# An antibody Fv against a Haladaptatus DUF7344 protein

The binder covers a charge-rich surface of loops, helices and short stretches of strand on a DUF7344 domain-containing protein from Haladaptatus. All structures and effects on binding here are a model's predictions, not measurements.

The target, possibly one domain of the full protein: MFEILAEPRRRFVLSHLHERSKPIAIADLIREISADQHELAKNEVPEGMLKQETITFHHCHLPKLEGANLVTINADRNTVMATETLQSIEQFLAIAAEIEQ

The starting Fv: VH: EVQLQESGPSLVKPSQTLSLTCSVTGDPKSNLYLSWIRKFPGNKLEYMGYIDSKGKTDYHPSLKSRISITRDTSKNQYYLQLNSVTTEDTATYYCASDLDDVWGAGTTVTVSS VL: DIVLTQSPATLSVTPGDSVSLSCRASQSVSSSLHWYQQKSHESPRLLIKYADTRLSGIPSRFSGSGSGTDFTLSINSVETEDFGMYFCQQDRRKHDTFGGGTKLEIK

In silico complex, binder last:
């Protein structure tokens, strides 16, 4: 658990997904997180940065979150959604973010 | 591209059940996350409920005693039933899929004797 | 439920004017605030998703901003085709809610 939450990108994913009742398109999520992480407007995220983030999310971050049962991936729709496990650990997400700065 | 079209009666009498169909075309890869929304005279929009890709439904509390959202996956059709209608249910009804960024054209239903 | 309050209710302008439409949420919706346009006899058209992301095919004169509880849709140099209703919608928390709308009309 703490290893999963050590990475800021994974914390941003979990923060964006908690309390949502509907799936979000993976491409939309990656753009949101890329903009937040770099303090940019979403339309100002460079194409090269977005491409690099997309690769890292698909090969590293999303698989780790899915393996920990924190998210569910729908490959046919290219969407991601929080699991009930994620919704129940909201308290730990806030604490981990404050401790690991 | 996914396309949505509502169909059903344009006139329903008070106390009857309103039944609408949302037909899906354009080769969806899987079951949609499908919502029903209505627009009252006076331009007020009301979210009614949804059915998720696994068939789980969620309804607005103000409607939960009267509403049912279902689907037929073999026909790519989604259904809205609203029981015990009154004149206050007169509205234009839309189906929508957020994930595909698409709304149907809407169907206007008048509840009148 | 989260209440979305749109202001003003009506905005009368001349083509070429620049305008800003406000949407205020009763509690934070983070960035999960979306803007729709609806012209007479048409279905709602999504313009902006997630506060500031313009959909493909939407003219660049439309832009969105805000986060949390205060959101703005800006139209730079209004064109005659822009007149109609504008709604904000949140889907951060159950249940989805819409604002009361702003009517953009010709002066």
């Amino acid at each position: 658990m703490f290893e999963i939450l050590a990475e800021p990108r994974r914390r941003f994913v979990l923060s964006h997904l908690h309390e949502r009742s509907k799936p979000i398109a993976i491409a939309d999520l990656i753009r949101e997180i890329s903009a937040d992480q770099h303090e940019l407007a979403k339309n100002e995220v460079p194409e090269g940065m977005l491409k690099q983030e997309t690769i890292t999310f698909h090969h590293c971050h999303l698989p780790k979150l899915e393996g920990a049962n924190l998210v569910t991936i729908n490959a046919d729709r290219n969407t991601v959604m929080a699991t009930e496990t994620l919704q129940s650990i909201e308290q730990f997400l806030a604490i981990a973010a404050e401790i690991e700065q | 591209e996914v396309q949505l079209q509502e169909s059903g009666p344009s006139l329903v009498k008070p106390s009857q059940t309103l039944s609408l169909t949302c037909s899906v075309t354009g080769d969806p890869k899987s079951n949609l996350y499908l919502s029903w929304i209505r627009k009252f005279p006076g331009n007020k929009l009301e979210y009614m409920g949804y059915i998720d890709s696994k068939g789980k439904t969620d309804y607005h509390p103000s409607l939960k005693s009267r509403i049912s959202i279902t689907r037929d996956t073999s026909k790519n059709q989604y259904y809205l039933q609203l029981n015990s209608v009154t004149t206050e249910d007169t509205a234009t009804y839309y189906c929508a899929s957020d994930l595909d960024d698409v709304w149907g054209a809407g169907t206007t239903v008048t509840v009148s004797s | 439920d989260i209440v979305l309050t749109q202001s003003p209710a009506t905005l009368s302008v001349t083509p070429g004017d620049s305008v800003s439409l406000s949407c205020r949420a009763s509690q934070s919706v983070s960035s999960s605030l979306h803007w729709y346009q609806q012209k007479s006899h048409e279905s709602p058209r999504l313009l902006i998703k997630y506060a500031d992301t313009r959909l493909s095919g939407i003219p660049s004169r439309f832009s969105g901003s805000g986060s949390g509880t205060d959101f703005t849709l800006s139209i730079n140099s209004v064109e005659t085709e822009d007149f109609g209703m504008y709604f904000c919608q949140q889907d951060r928390r159950k249940h989805d809610t819409f604002g009361g709308g702003t009517k953009l009309e010709i002066k």

Numbering runs sequentially along each chain, not by an antibody scheme. The target's R20, K22 and P23 lie in one loop and D76 and R77 in another, while D28, E32 and K42 belong to helices. Each mutant is compared with the parent sequence, the best design so far.

## The heavy-chain loops and target R77

Are heavy-chain L99R and D100H with light-chain R92Y good or bad for binding? Very bad, by prediction. In the parent, L99 in CDR-H3 rests on target P23 and T79, D100 pairs with target R77, and R92 in CDR-L3 hydrogen-bonds to the target backbone at S15 and H18. The mutant cannot be placed reliably, though trading an acid for added positive charge near R77 is a plausible cause.

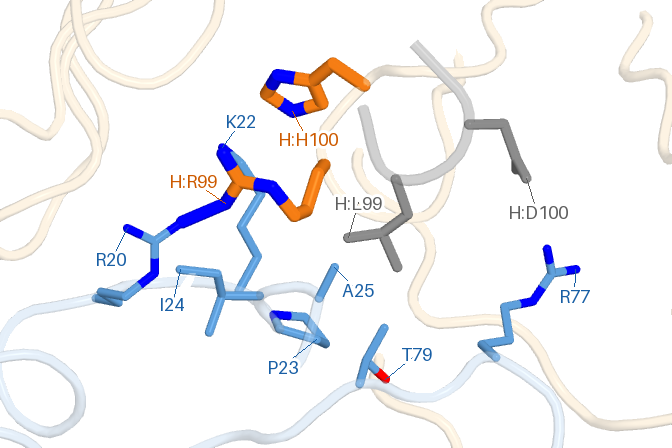
Heavy-chain L99R and D100H near target P23, R77 and T79, with old side chains gray, new ones orange and target residues blue. In every panel, a dashed line is a polar contact in that particular model; a bond that most other predictions lack is treated as absent in the text.

What is the consequence of heavy-chain S30T, K56N and L99D? Reduced predicted binding. T30 in CDR-H1 gains a hydrogen bond to target R77, and position 56 stays clear of the target. D99 leaves target P23 and T79 for a salt bridge with R77, and light-chain Y50 loses its packing on target E32. The new polar bonds may not repay the lost nonpolar contact.

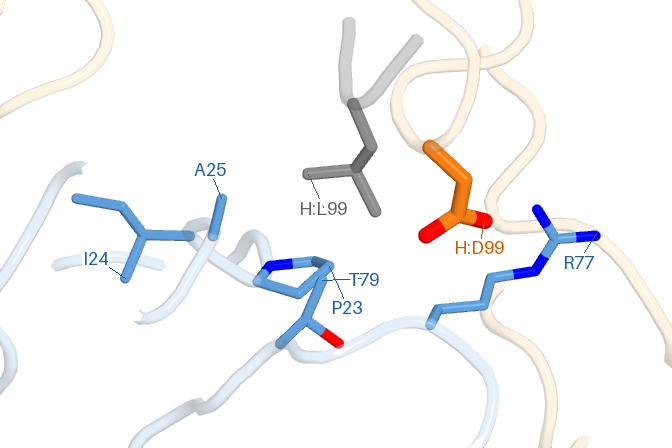
Heavy-chain L99D with target P23, R77 and T79.

How does binding shift, if at all, with heavy-chain S30T and K56D plus light-chain S32D? It is predicted to stay about level. T30 settles against target D76, and D56 makes no lasting contact. In CDR-L1, D32 turns a hydrogen bond with target R20 into a salt bridge but sits near the like-charged target E32, so gain and cost may cancel.

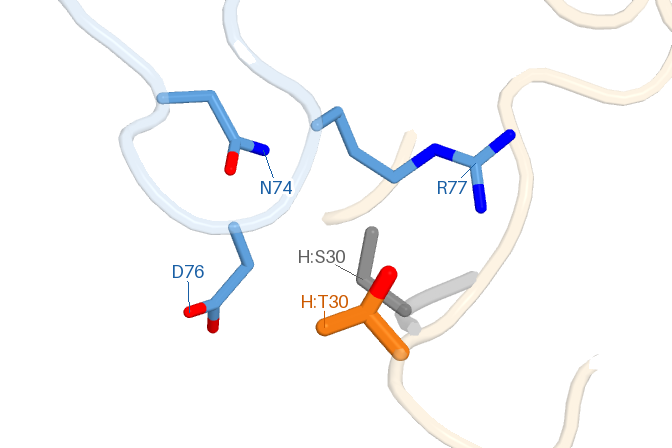
Heavy-chain S30T with target N74, D76 and R77.

## Around target R20 and K22

How does heavy-chain D100E with light-chain D91Y fare against the parent? It fares worse in the model. The original aspartates form salt bridges with target R77 and R20, respectively. Glutamate keeps the charge at a longer reach, while tyrosine replaces it with bulk. No dependable pose emerges to separate their effects.

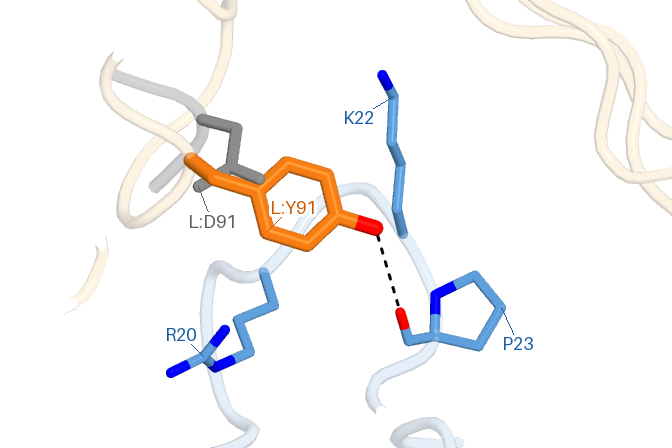
Light-chain D91Y with target R20, K22 and P23.

What outcome follows heavy-chain S35D with light-chain D91R and D96K? Severely impaired predicted binding. S35 only grazes target K22, but D91 and D96 in CDR-L3 pair with target R20 and K22. Reversing both charges probably turns attraction into repulsion, although the model finds no convincing arrangement to show it.

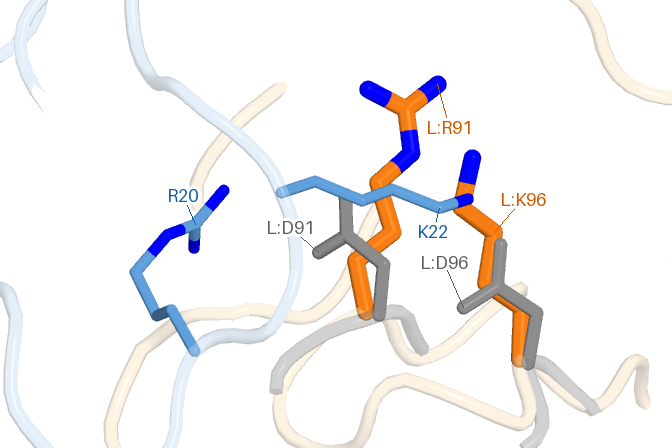
Light-chain D91R and D96K, laid onto the earlier design's pose, with target R20 and K22.

Are light-chain Y50Q and K94D good or bad for binding? Neither, the model suggests. Y50 in CDR-L2 touches target R20, I24, D28, E32 and K42. Glutamine keeps the D28 packing and the backbone hydrogen bond to K42, and light-chain K49 now packs against D28 too. D94 largely gives up the lysine's contact with target S21. The ring appears dispensable in this combination.

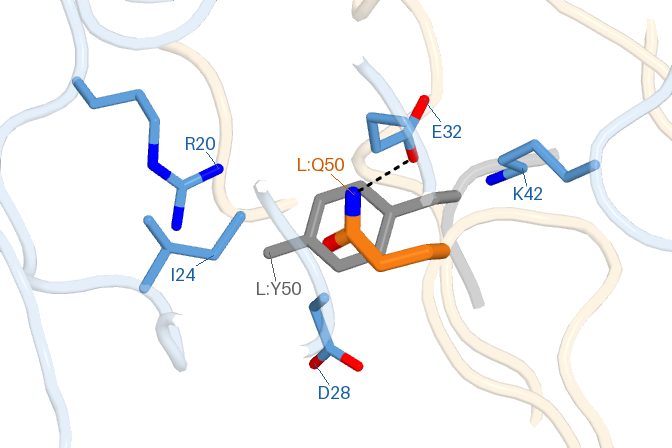
Light-chain Y50Q with target R20, I24, D28, E32 and K42.

What do heavy-chain Y33W, D98E and D101F do to binding? They enhance it, by prediction. Y33 in CDR-H1 meets only target P23, whereas the broader tryptophan also covers K22 and M81. E98 keeps the salt bridge to target K22 and adds packing against it, while F101 stays out of contact. Fuller coverage of this loop plausibly outweighs the packing lost between heavy-chain L99 and target T79, and between light-chain Y50 and target E32. All three substitutions enter the parent sequence.

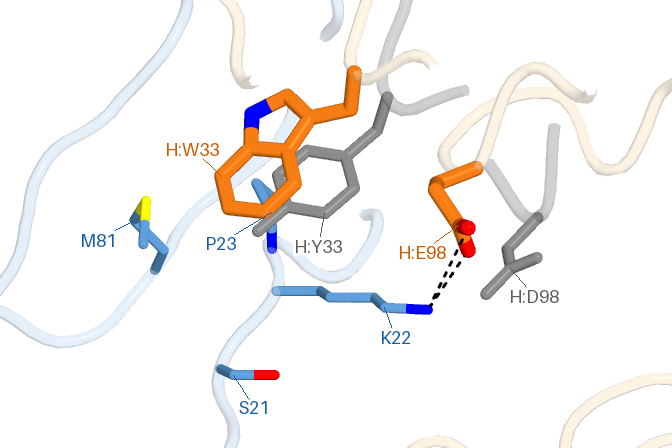
Heavy-chain Y33W and D98E with target K22, P23 and M81.

Which way does binding move with light-chain Y50R, R92D and D96E? Downward, in the model. R50 gains a salt bridge with target E32 but lies near the positive R20 and K42. D92 loses the hydrogen bonds to the target backbone at S15 and H16. E96 loses the salt bridge to target K22, which light-chain D91 takes up. Any of the three could contribute.

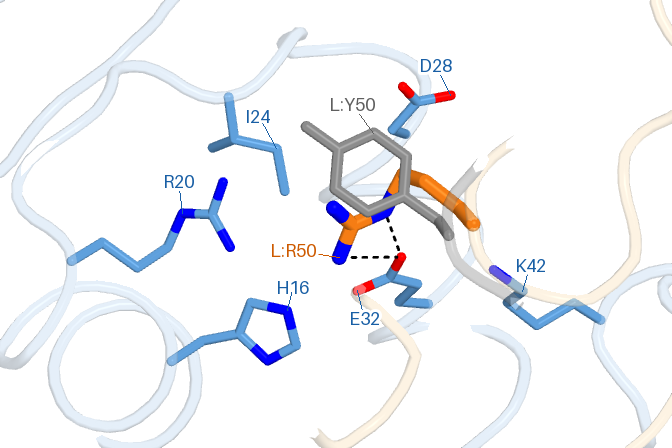
Light-chain Y50R with target R20, I24, D28, E32 and K42.

## CDR-H1, CDR-H3 and CDR-L2

How do heavy-chain S30D and L32I compare with the parent? Predicted binding is about equal. D30 adds a hydrogen bond to target N74, and isoleucine, like leucine, only brushes target R77. A bond at the edge of the site may be worth little when water competes for it.

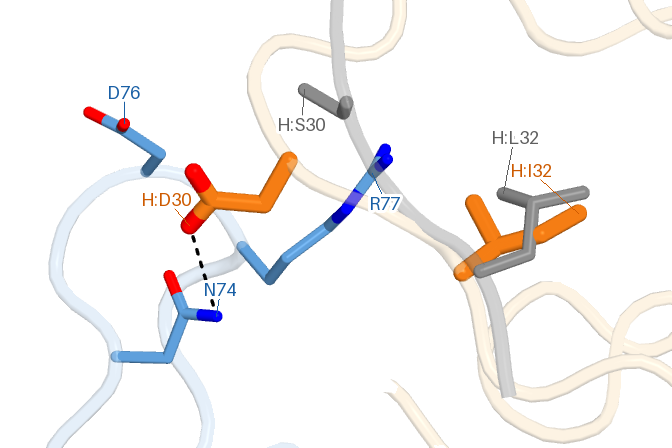
Heavy-chain S30D and L32I with target N74, D76 and R77.

What is the outcome of heavy-chain L99K with light-chain Y50E? Greatly impaired binding is predicted. Both substitutions put charge where an uncharged side chain packed, L99 on target P23 and Y50 on target I24 and D28. Lysine near target R77 and glutamate near D28 could each be repelled, but the pose is too uncertain to tell.

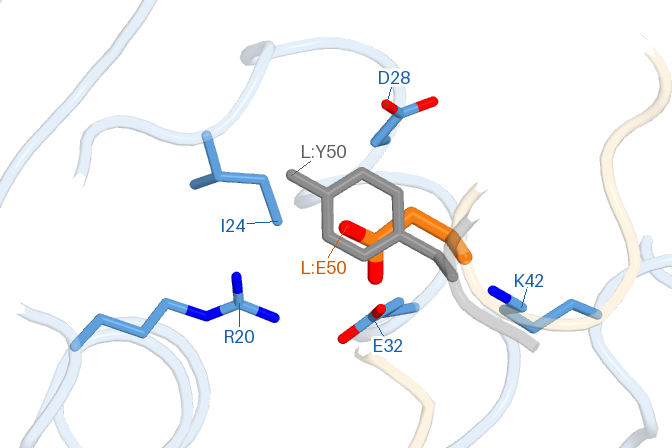
Light-chain Y50E with target R20, I24, D28, E32 and K42.

Is heavy-chain L99V with light-chain T53V good or bad for binding? Good, according to the model. The shorter valine at 99 reaches target A25 and T79 as well as P23, suggesting a closer nonpolar fit. V53 in CDR-L2 packs on target K42, which threonine scarcely met. Heavy-chain D100 loses its salt bridge to target R77, but heavy-chain N31 hydrogen-bonds to R77 and K29 pairs with target D76. Both valines are carried forward.

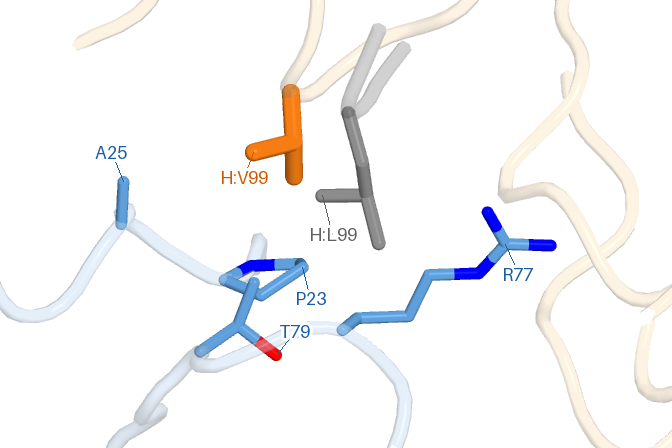
Heavy-chain L99V with target P23, A25, R77 and T79.

What follows from heavy-chain K54Q and V99D with light-chain H95Q? Reduced predicted binding. Positions 54 and 95 have no stable contact before or after, so suspicion falls on D99, which gives up the packing on target P23, A25 and T79. Salt bridges also rearrange: heavy-chain D100 replaces D27 at target R77, light-chain R92 gains target E19, and heavy-chain K29 loses target D76.

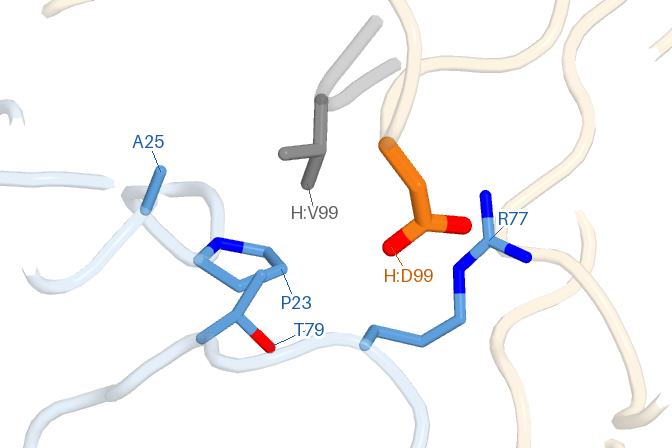
Heavy-chain V99D with target P23, A25, R77 and T79.

## The light-chain loops and CDR-H2

How does binding shift with light-chain Y50E and R92Q? Sharply downward, by prediction. E50 abandons target I24 and D28 for a salt bridge with R20, and light-chain D91 loses its own bridge to that arginine. Q92 trades hydrogen bonds to the target backbone at S15, H16 and H18 for a bond to E19. Light-chain R93 loses target E19, and heavy-chain V99 loses target A25. The new bonds seem to displace existing ones.

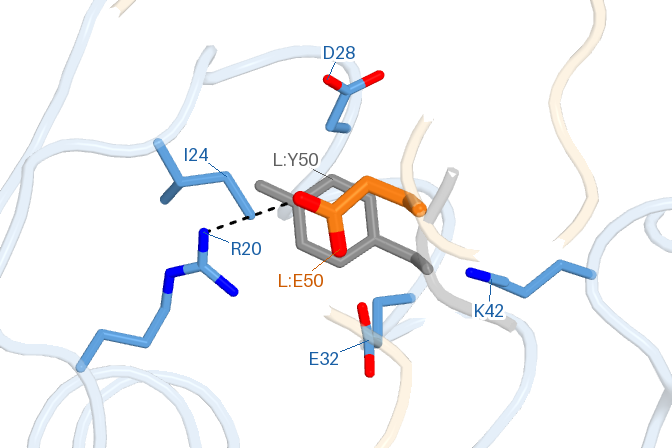
Light-chain Y50E beside target R20, I24, D28, E32 and K42.

How does heavy-chain E98Y with light-chain S31K and Y50F fare? Worse, in the prediction. Y98 packs on target K22 and P23 and hydrogen-bonds to the P23 backbone, but forfeits the K22 salt bridge. K31 loses serine's hydrogen bond to target E32 and brings positive charge near target K42. F50 keeps the tyrosine's contacts, so the charge changes are likelier causes.

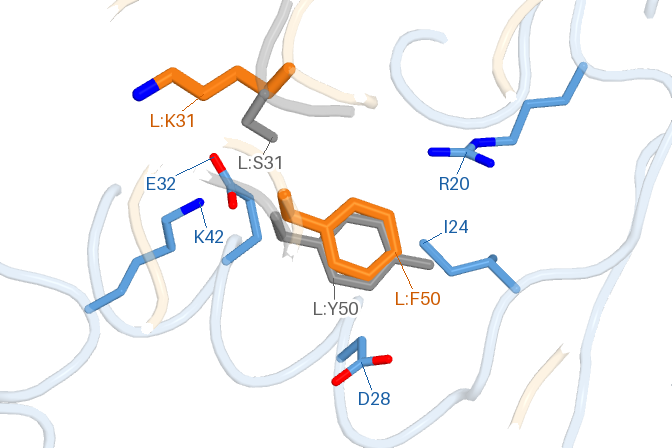
Light-chain Y50F and S31K with target R20, D28, E32 and K42.

What is the outcome of heavy-chain S53D and T57A with light-chain S32D? Improved predicted binding. In CDR-H2, position 53 still only skims target N74, and 57 makes no contact. D32 again forms a salt bridge with target R20, this time without a close approach to E32. Heavy-chain P28 and D100 take over target R77 from D27 and N31, and at target D76, heavy-chain S30 gains packing while K29 loses its salt bridge. S32D may help, but it appeared earlier with no net gain, so the credit is uncertain. All three join the parent sequence.

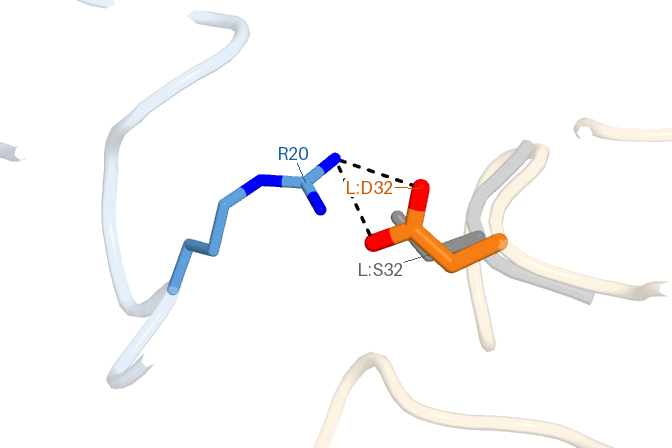
Light-chain S32D with target R20.

Are heavy-chain K54E and light-chain H95Q good or bad for binding? Neither, as modelled. Both positions stay out of steady contact with the target. Their tolerance supports the inference that V99D caused the loss when it accompanied K54Q and H95Q.

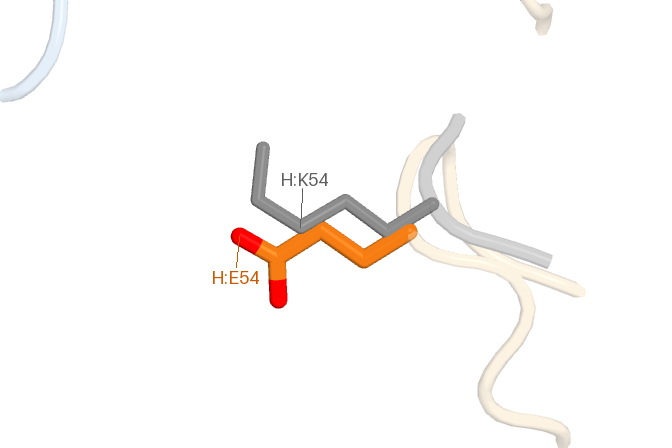
Heavy-chain K54E, with no target residue close enough to be drawn.

## What this surface asks of a binder

The best design carries heavy-chain Y33W, S53D, T57A, D98E, L99V and D101F with light-chain S32D and T53V. It is predicted to bind far better than the start, with a confidently modelled interface.

Its sequence: VH: EVQLQESGPSLVKPSQTLSLTCSVTGDPKSNLWLSWIRKFPGNKLEYMGYIDDKGKADYHPSLKSRISITRDTSKNQYYLQLNSVTTEDTATYYCASEVDFVWGAGTTVTVSS VL: DIVLTQSPATLSVTPGDSVSLSCRASQSVSSDLHWYQQKSHESPRLLIKYADVRLSGIPSRFSGSGSGTDFTLSINSVETEDFGMYFCQQDRRKHDTFGGGTKLEIK

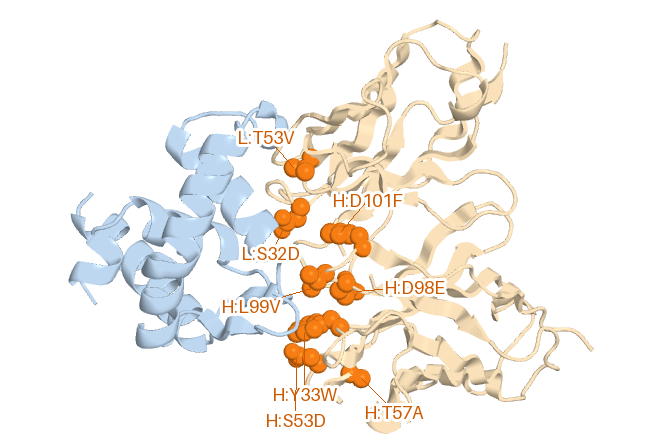
The final complex, with the target pale blue, the binder pale orange and side chains that differ from the start as orange spheres.

The predictions favor acids facing the target's basic residues: heavy-chain E98 and light-chain D96 at K22, light-chain D32 at R20, heavy-chain D100 at R77 and light-chain D52 at K42. Light-chain D91 also seems worth keeping. They favor nonpolar cover around target P23, from a broad aromatic at heavy-chain 33 and a compact valine at 99, with light-chain V53 against target R31 and K42.

Light-chain 50 appears to suit an uncharged side chain packed on target D28, and light-chain 92 an arginine that reaches the target backbone. Light-chain S31, K49 and R93 complement target E32, D28 and E19.

The predictions discourage charge at heavy-chain 99 or light-chain 50, replacing light-chain R92, and removing or reversing the acids around target R20 and K22. Because every mutant combines substitutions, these preferences remain inferences. Across them, a new salt bridge tends to accompany weaker predicted binding when it comes at the cost of existing packing.